Editing an antibody Fv against a BlaI/MecI/CopY family regulator

The target is a BlaI/MecI/CopY family transcriptional regulator from Streptomycetaceae.

Target sequence: MPSGLATRRRRPGTPGAEVLALLRSTRRALTARELLRSLGDDLAHSTVATVLSRMHDKGVLTRTKQGRSYAYAPVRTPRA

Starting Fv, with VH and VL each numbered sequentially: VH: QVQLQQSAAELARPGASVKMSCKASGYTFTDHGIHWVKQRPGQGLEWIGYIYPGEDRTEYNQNFKDKTTLTADKSSSTAYMQLNSLTSEDSAVYYCARSQRGRGWDYWGQGTLVTVSA VL: DIVLTQSPASLAVSLGQRATISCRASESINVILGGSFNWFQQTPGQPPKLLIYGASNLASGVPARFSGSGSGTDFSLNIHPMEEDDTAMYFCQQGQFGLYTFGGGTKLEIK

This is the structural model for those sequences.
């Protein structure tokens, strides 16, 4: 038997996987600040910003301007 | 061995300000957020806000945004909360708590009692 | 703000029996994100103590007779068997978008 039951703790996923899971759990785009609240009350802003920028550059996320920042959402996949 | 040691009880007059402290030990202070919580006698818990000392980044409950200021001193591993323009509604115990990403708020200070009396 | 409604406000349970405390959220909570929904215990004169994080994960040092369940808007804390040391206030909490709210609390005592 795996001994995973010896630890009750769930390991956090990579920041990118958690960003995507968080964005998919909501029906609206989120800013870096909103993502930091959920992911980063103990995570540096630069880490979240880097993840968002990379995911946008790869075509995984879209972004729209909201004030002086961007709100991010997953790229919609046509037809599932 | 993670500990959050809060400052002593405060007695203040209406209109004054108080500043309380939360000294952290047993971990890297800059790696974790510190949350602040208000509890009036016999009442529930209210979230005030947090500070992430690694970037001096703060977030506030809107109900407390004009009432409170959160700061941190990295050299002493101490978070501070200042309450302004005190009224009797501010009489409460105030707790600090450490966040741990993905695992809730695992360590709490012992609380600082604030009493506002005319 | 996401409102958390706990029930009951007060509960008396016989030693050895099961205690169940409910918490309903005004909006859906994504429990896949750790730290998004938590349970705390508070004995008089003490700070709150983390019991359950991420709806169902037992915090370090918490006895296995505590368990949490739920998803979406409906969450429960279960204590079985009830022991004398479990007399306390219990609070649910959410913070999935970094703005935290607590339930109103449930007072649990031995019948």
């Amino acid at each position: 038997m795996p001994s995973g039951l010896a630890t009750r703790r769930r390991r956090p996923g990579t920041p990118g996987a958690e960003v995507l899971a968080l964005l998919r759990s909501t029906r609206r785009a989120l800013t870096a600040r909103e993502l930091l609240r959920s992911l980063g009350d103990d995570l540096a802003h630069s880490t979240v910003a880097t993840v968002l920028s990379r995911m946008h550059d790869k075509g995984v996320l879209t972004r729209t301007k909201q004030g002086r920042s961007y709100a991010y959402a997953p790229v919609r996949t046509p037809r599932a | 061995q993670v500990q959050l040691q809060q400052s002593a009880a405060e007695l203040a007059r209406p209109g004054a300000s108080v500043k309380m402290s939360c000294k952290a030990s047993g971990y890297t202070f800059t790696d974790h957020g510190i949350h602040w919580v208000k509890q009036r006698p016999g009442q529930g818990l209210e979230w005030i806000g947090y500070i992430y000392p690694g970037e001096d980044r703060t977030e506030y409950n809107q109900n407390f945004k004009d009432k409170t200021t959160l700061t941190a001193d990295k050299s002493s591993s101490t978070a501070y909360m200042q309450l302004n323009s005190l009224t009797s509604e501010d009489s409460a115990v105030y707790y600090c708590a450490r966040s741990q990403r993905g695992r809730g708020w695992d360590y709490w200070g012992q609380g600082t009692l604030v009493t506002v009396s005319a | 703000d996401i409102v958390l409604t706990q029930s009951p406000a007060s509960l008396a349970v016989s030693l050895g029996q099961r205690a169940t405390i409910s918490c309903r959220a005004s909006e859906s909570i994504n429990v896949i994100l750790g730290g998004s929904f938590n349970w705390f215990q508070q004995t008089p004169g003490q700070p709150p103590k983390l019991l359950i994080y991420g709806a169902s994960n037992l915090a370090s040092g918490v006895p296995a007779r505590f368990s949490g369940s739920g998803s979406g808007t409906d969450f429960s804390l279960n204590i079985h068997p009830m022991e004398e040391d479990d007399t306390a206030m219990y609070f649910c909490q959410q913070g999935q978008f970094g703005l935290y709210t607590f339930g109103g609390g449930t007072k649990l005592e031995i019948k």

All structures and outcomes here are computed rather than measured, with each effect drawn from comparing predicted interfaces.

1. What happens when CDR-H2 takes VH E55N and R57Q? Result: the variant ranks far worse than the starting design, which stays the incumbent. VH Glu55 originally hydrogen-bonds to the backbone of target His45, while VH Arg57 lies against Leu36 and bonds to the backbone of Gly40 and Leu43. The shorter, neutral amides may lack the reach, but the variant cannot be placed reliably on the target.

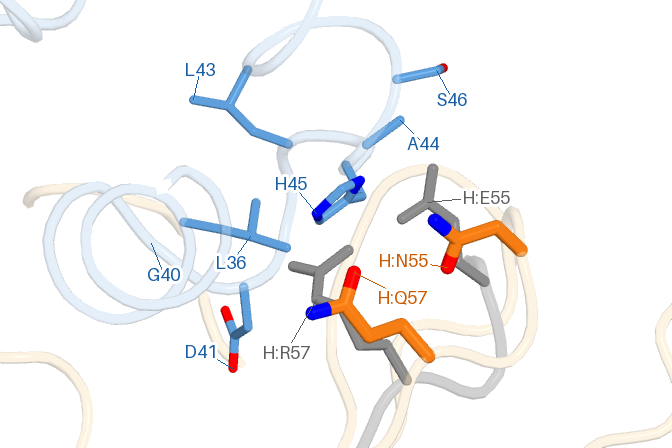
VH E55N and R57Q near target Leu36, Gly40, Leu43 and His45, with old side chains gray, new ones orange and target residues blue. Dashes in these pictures mark polar contacts in a single prediction; the description keeps to bonds found in a majority of the models.

2. How do VL L33I in CDR-L1 and L99D in CDR-L3 fare? Result: the pair is predicted to be beneficial and enters the incumbent. VL Leu33 only grazes target Glu18 and Ala21, whereas isoleucine settles against Ala21 and Leu22, a nonpolar helical patch that plausibly suits its shape. Neither residue at VL 99 makes a lasting contact here, though the edits are not tested separately.

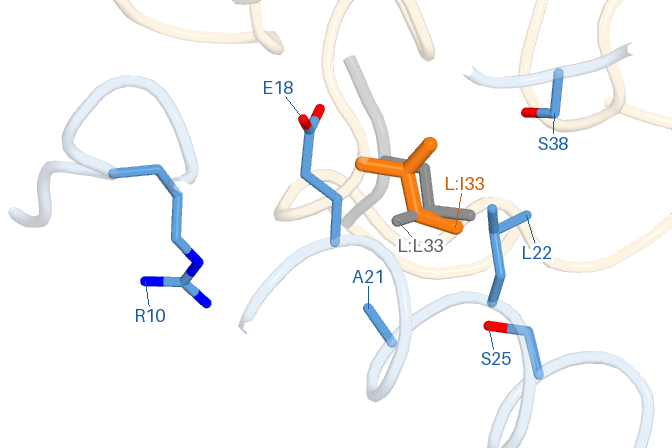
VL L33I beside target Glu18, Ala21 and Leu22.

3. What follows from VH Y52G with VL A59G and F97V? Result: this is a far poorer predicted binder, and the incumbent stands. VH Tyr52 in CDR-H2 covers target loop residues Asp42 to Ala44, and VL Phe97 in CDR-L3 covers Leu22, Ser25 and Thr26. VL Ala59 makes no consistent contact. No dependable binding mode emerges, perhaps because both rings are gone.

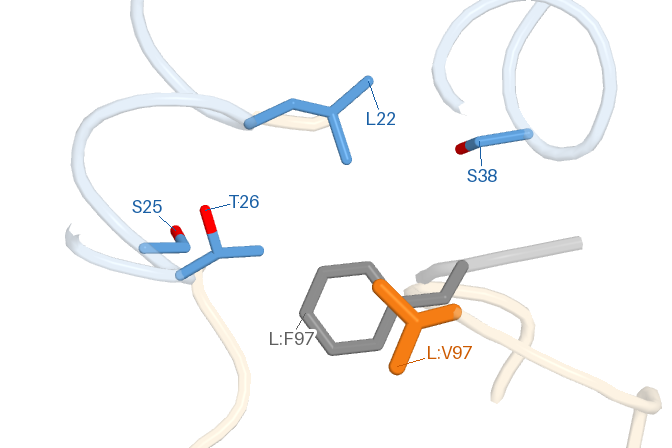
VL F97V near target Leu22, Ser25 and Thr26, with the variant overlaid on the earlier design's pose.

4. Where does VH Y52F with VH S99I rank? Result: far worse than the incumbent, which is kept. VH Phe52 retains the tyrosine's contacts and also meets target Asp41. In CDR-H3, VH Ser99 hydrogen-bonds to the Asp41 backbone, whereas isoleucine simply presses against that residue. A bulky nonpolar group beside the carboxylate is a plausible cost.

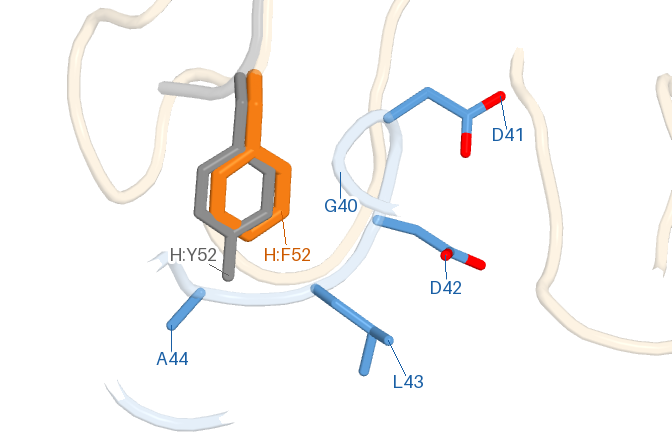
VH Y52F beside target Asp41, Asp42, Leu43 and Ala44.

5. Suppose VH Y52F comes with VH G33S and VL I33L instead? Result: the set is predicted to impair binding greatly and is dropped. In CDR-H1, VH Gly33 shares a backbone-to-backbone hydrogen bond with target Asp41. Serine also bonds to that backbone but adds bulk there. VH Phe52 now touches just Asp42, and VL Leu33 trades Ala21 and Leu22 for Glu18. Crowding at Asp41 or the lost helix packing could be responsible.

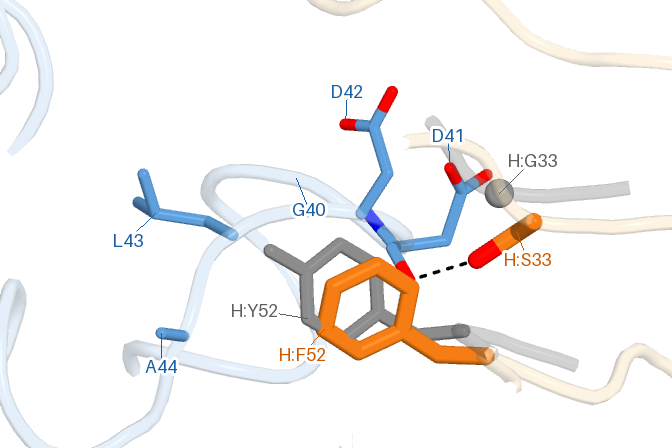
VH G33S and Y52F beside target Gly40 to Ala44.

6. What is the effect of VH E59F in CDR-H2 and G102H in CDR-H3? Result: the variant ranks better and becomes the incumbent. VH Glu59 gives up a salt bridge with target Arg37, but phenylalanine spreads across Arg33, Leu36 and Arg37, where leucine and the arginine stems offer nonpolar surface. VH Gly102 only brushes Pro12, while histidine rests against it and hydrogen-bonds to Glu18. Either edit may drive the gain.

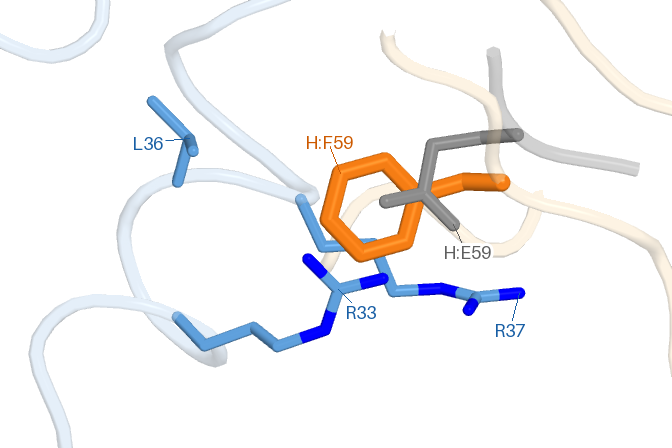
VH E59F beside target Arg33, Leu36 and Arg37.

7. What about VH R57H together with VL G98W? Result: the pair is predicted to be strongly deleterious and is discarded, with no reliable placement found. Histidine is probably too short to copy VH Arg57's bonds to the target backbone at Gly40 and Leu43. In CDR-L3, the backbone of VL Gly98 bonds to target Arg37, and tryptophan may not fit there.

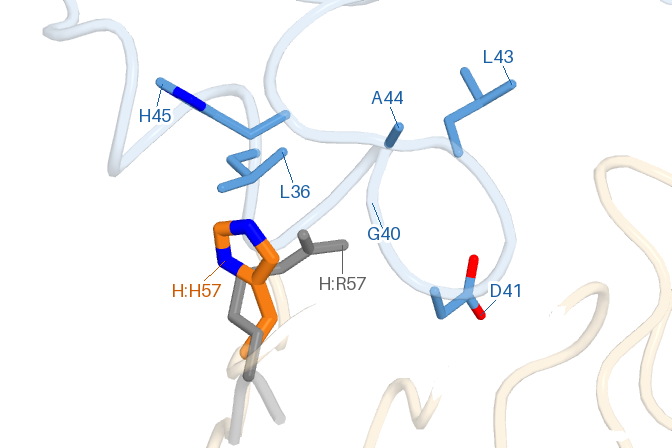
VH R57H near target Leu36, Gly40 and Leu43, with the variant overlaid on the earlier design's pose.

8. How does CDR-H3 respond to VH Q100A and R101M? Result: the variant ranks worse, so the incumbent remains. VH position 100 only skims target Asp42 with either residue. VH Met101 keeps the backbone bond to Asp42 but loses arginine's salt bridge with Glu18 and contact with Leu39. Removing a positive charge from this acidic area is the likelier cause.

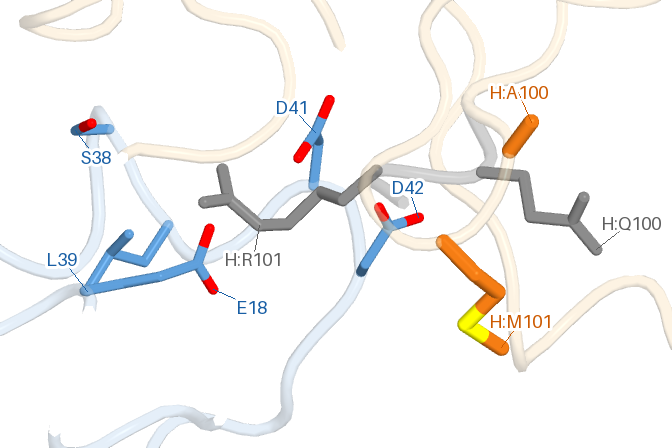
VH Q100A and R101M near target Glu18, Leu39 and Asp42.

9. What comes of VH H35P with VL I33P? Result: a much poorer predicted binder, which is set aside. VH His35 in CDR-H1 hydrogen-bonds to target Asp41, and VL Ile33 sits against Ala21 and Leu22. Proline cannot donate that bond and may distort either backbone, but the modelled complex is too uncertain to show what happens.

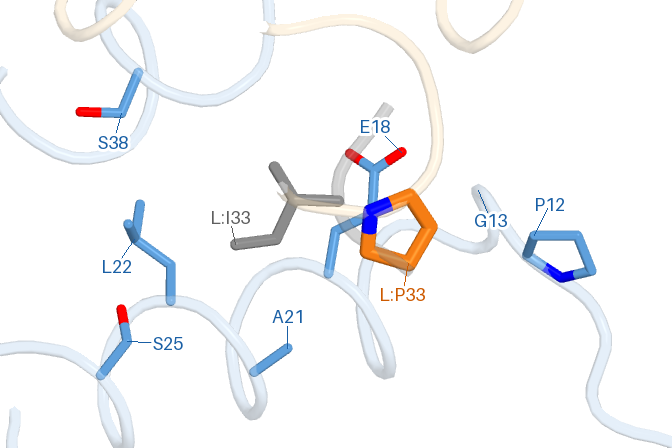
VL I33P near target Ala21 and Leu22.

10. How do VH F59E and VL F97N compare with the incumbent? Result: they rank far worse and are not kept. VH Glu59 regains its salt bridge with target Arg37 but leaves Arg33 and Leu36. VL Asn97 hydrogen-bonds to Ser38 in place of phenylalanine's packing against Leu22 and Ser25. VH Tyr50 also loses its bonds to the target backbone. The new polar contacts apparently do not repay these losses.

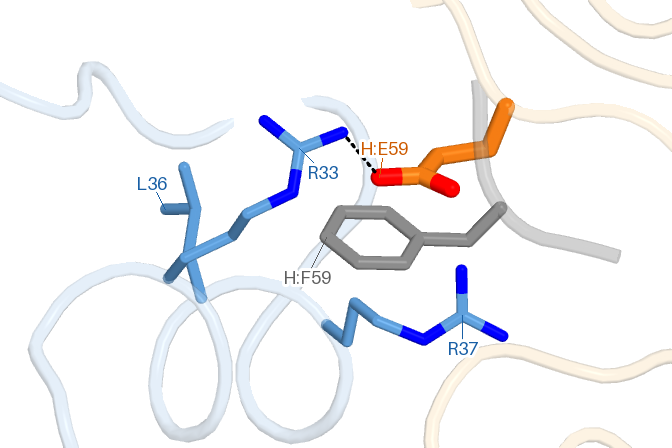
VH F59E beside target Arg33, Leu36 and Arg37.

11. What do VL Q96T and G98E do in CDR-L3? Result: they are predicted to impair binding severely, leaving the incumbent in place. VL Gln96 and Gly98 use their backbones to bond to target Ser38 and Arg37, respectively. The variant has no trustworthy docked structure, but a branched threonine or the loss of glycine could reshape the loop that presents those bonds.

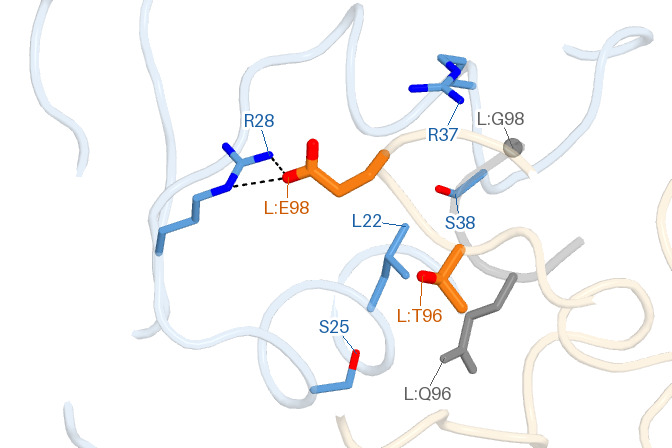
VL Q96T and G98E near target Arg37 and Ser38.

12. What if VH D31Y and VL D99Y are combined? Result: the predicted effect is strongly deleterious, and neither is adopted. VH position 31 in CDR-H1 stays at the fringe of target Asp42. VL Asp99 by now forms a salt bridge with target Arg37, whereas tyrosine finds no stable partner. Losing that charge pair may explain the drop, along with VH Tyr50's lost bonds to the Leu36 and Arg37 backbone.

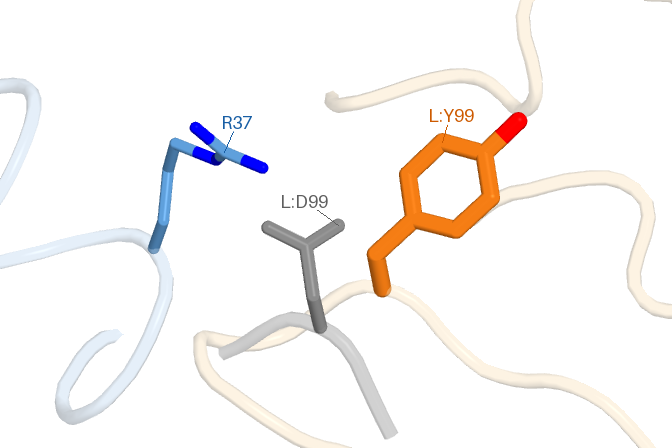
VL D99Y near target Arg37.

13. How does the trio VL N30S, F97L and D99Q perform? Result: it ranks far below the incumbent and is rejected. VL Asn30 in CDR-L1 touches target Ala21, while serine only grazes Ser25. VL Leu97 makes a backbone bond to Ser38 but lacks the ring's contact with Leu22 and Ser25. VL Gln99 is polar yet uncharged, and the salt bridge with Arg37 disappears. All three may contribute.

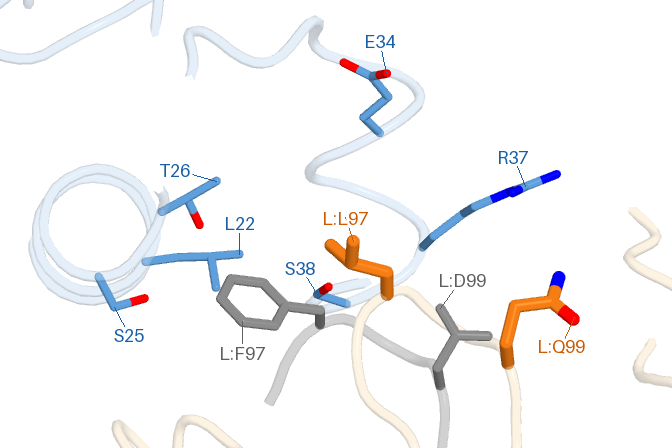
VL F97L and D99Q near target Leu22, Ser25, Arg37 and Ser38.

14. What is the outcome of VH F59A with VL I32T and G34I? Result: a far poorer predicted binder, so the incumbent holds. Alanine removes the VH Phe59 ring from target Arg33, Leu36 and Arg37. In the incumbent's CDR-L1, the backbones of VL Ile32 and Gly34 bond to target Gly13 and Glu18, respectively. With no credible arrangement for the variant, the cause stays unresolved.

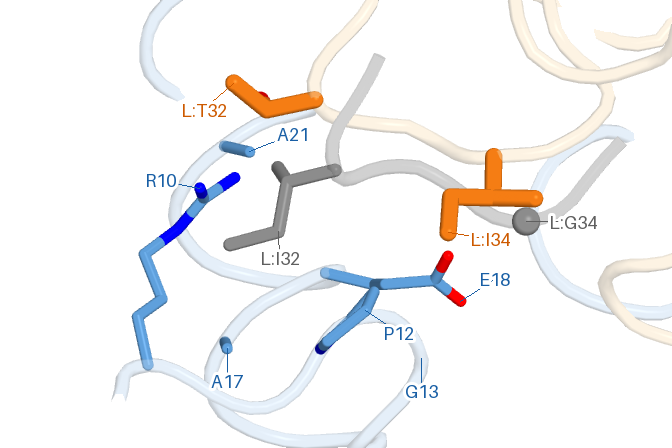
VL I32T and G34I near target Gly13 and Glu18.

15. How do VH Y52F, VH S99G and VL G34H fare together? Result: they are predicted to improve binding and join the incumbent. VL His34 goes beyond glycine's backbone bond, lying against target Pro12, Gly13 and Glu18 and hydrogen-bonding to Glu18 and the Gly13 backbone. VH His102 loses its own bond to Glu18. VH Gly99 gives up serine's bond to Asp41, but the VH Gln100 backbone gains one. VH Phe52 keeps Asp41 and Asp42 while releasing Leu43. Since Y52F also appears in trials 4 and 5, its effect seems to depend on its companions.

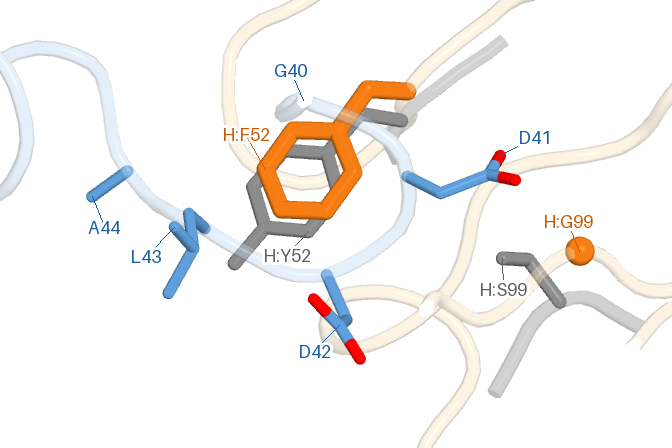
VH Y52F and S99G beside target Asp41, Asp42 and Leu43.

The best design overall comes from trial 15. It carries VH Y52F, E59F, S99G and G102H with VL L33I, G34H and L99D, has a confidently predicted interface, and ranks far better than the start.

Final sequence: VH: QVQLQQSAAELARPGASVKMSCKASGYTFTDHGIHWVKQRPGQGLEWIGYIFPGEDRTFYNQNFKDKTTLTADKSSSTAYMQLNSLTSEDSAVYYCARGQRHRGWDYWGQGTLVTVSA VL: DIVLTQSPASLAVSLGQRATISCRASESINVIIHGSFNWFQQTPGQPPKLLIYGASNLASGVPARFSGSGSGTDFSLNIHPMEEDDTAMYFCQQGQFGDYTFGGGTKLEIK

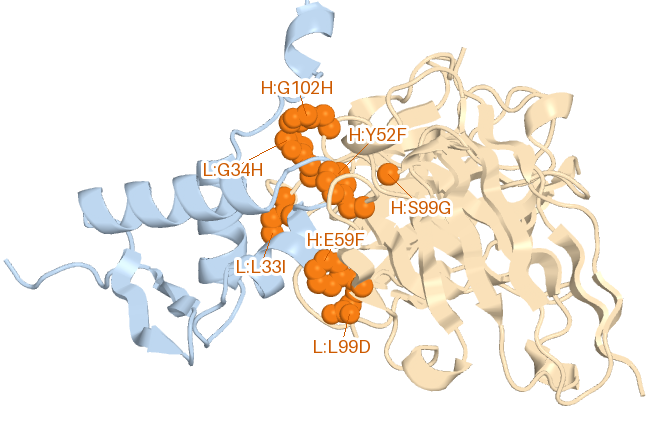
The final complex, with the target pale blue, the binder pale orange and side chains that differ from the start as orange spheres.

What does this target want from a binder? Because the edits come in groups, each preference is an inference. Around the target's Gly40 to Ala44 loop, the predictions favor VH His35 bonding to Asp41, little bulk at VH 33 and 99, an aromatic ring at VH 52, and VH Glu55 and Arg57 reaching the target backbone. Near target Glu18 and Asp42, they favor a positive VH Arg101, with histidines at VH 102 and VL 34 covering Pro12.

On the target's helices, the predictions favor VH Phe59 across Arg33, Leu36 and Arg37, and VL Ile33 and Phe97 against Leu22. Target Arg37 also suits an acidic VL Asp99 and the backbone of VL Gly98. The predictions disfavor shrinking those rings or replacing them with polar groups, neutralizing VH Arg101 or VL Asp99, crowding target Asp41, and putting proline at VH 35 and VL 33.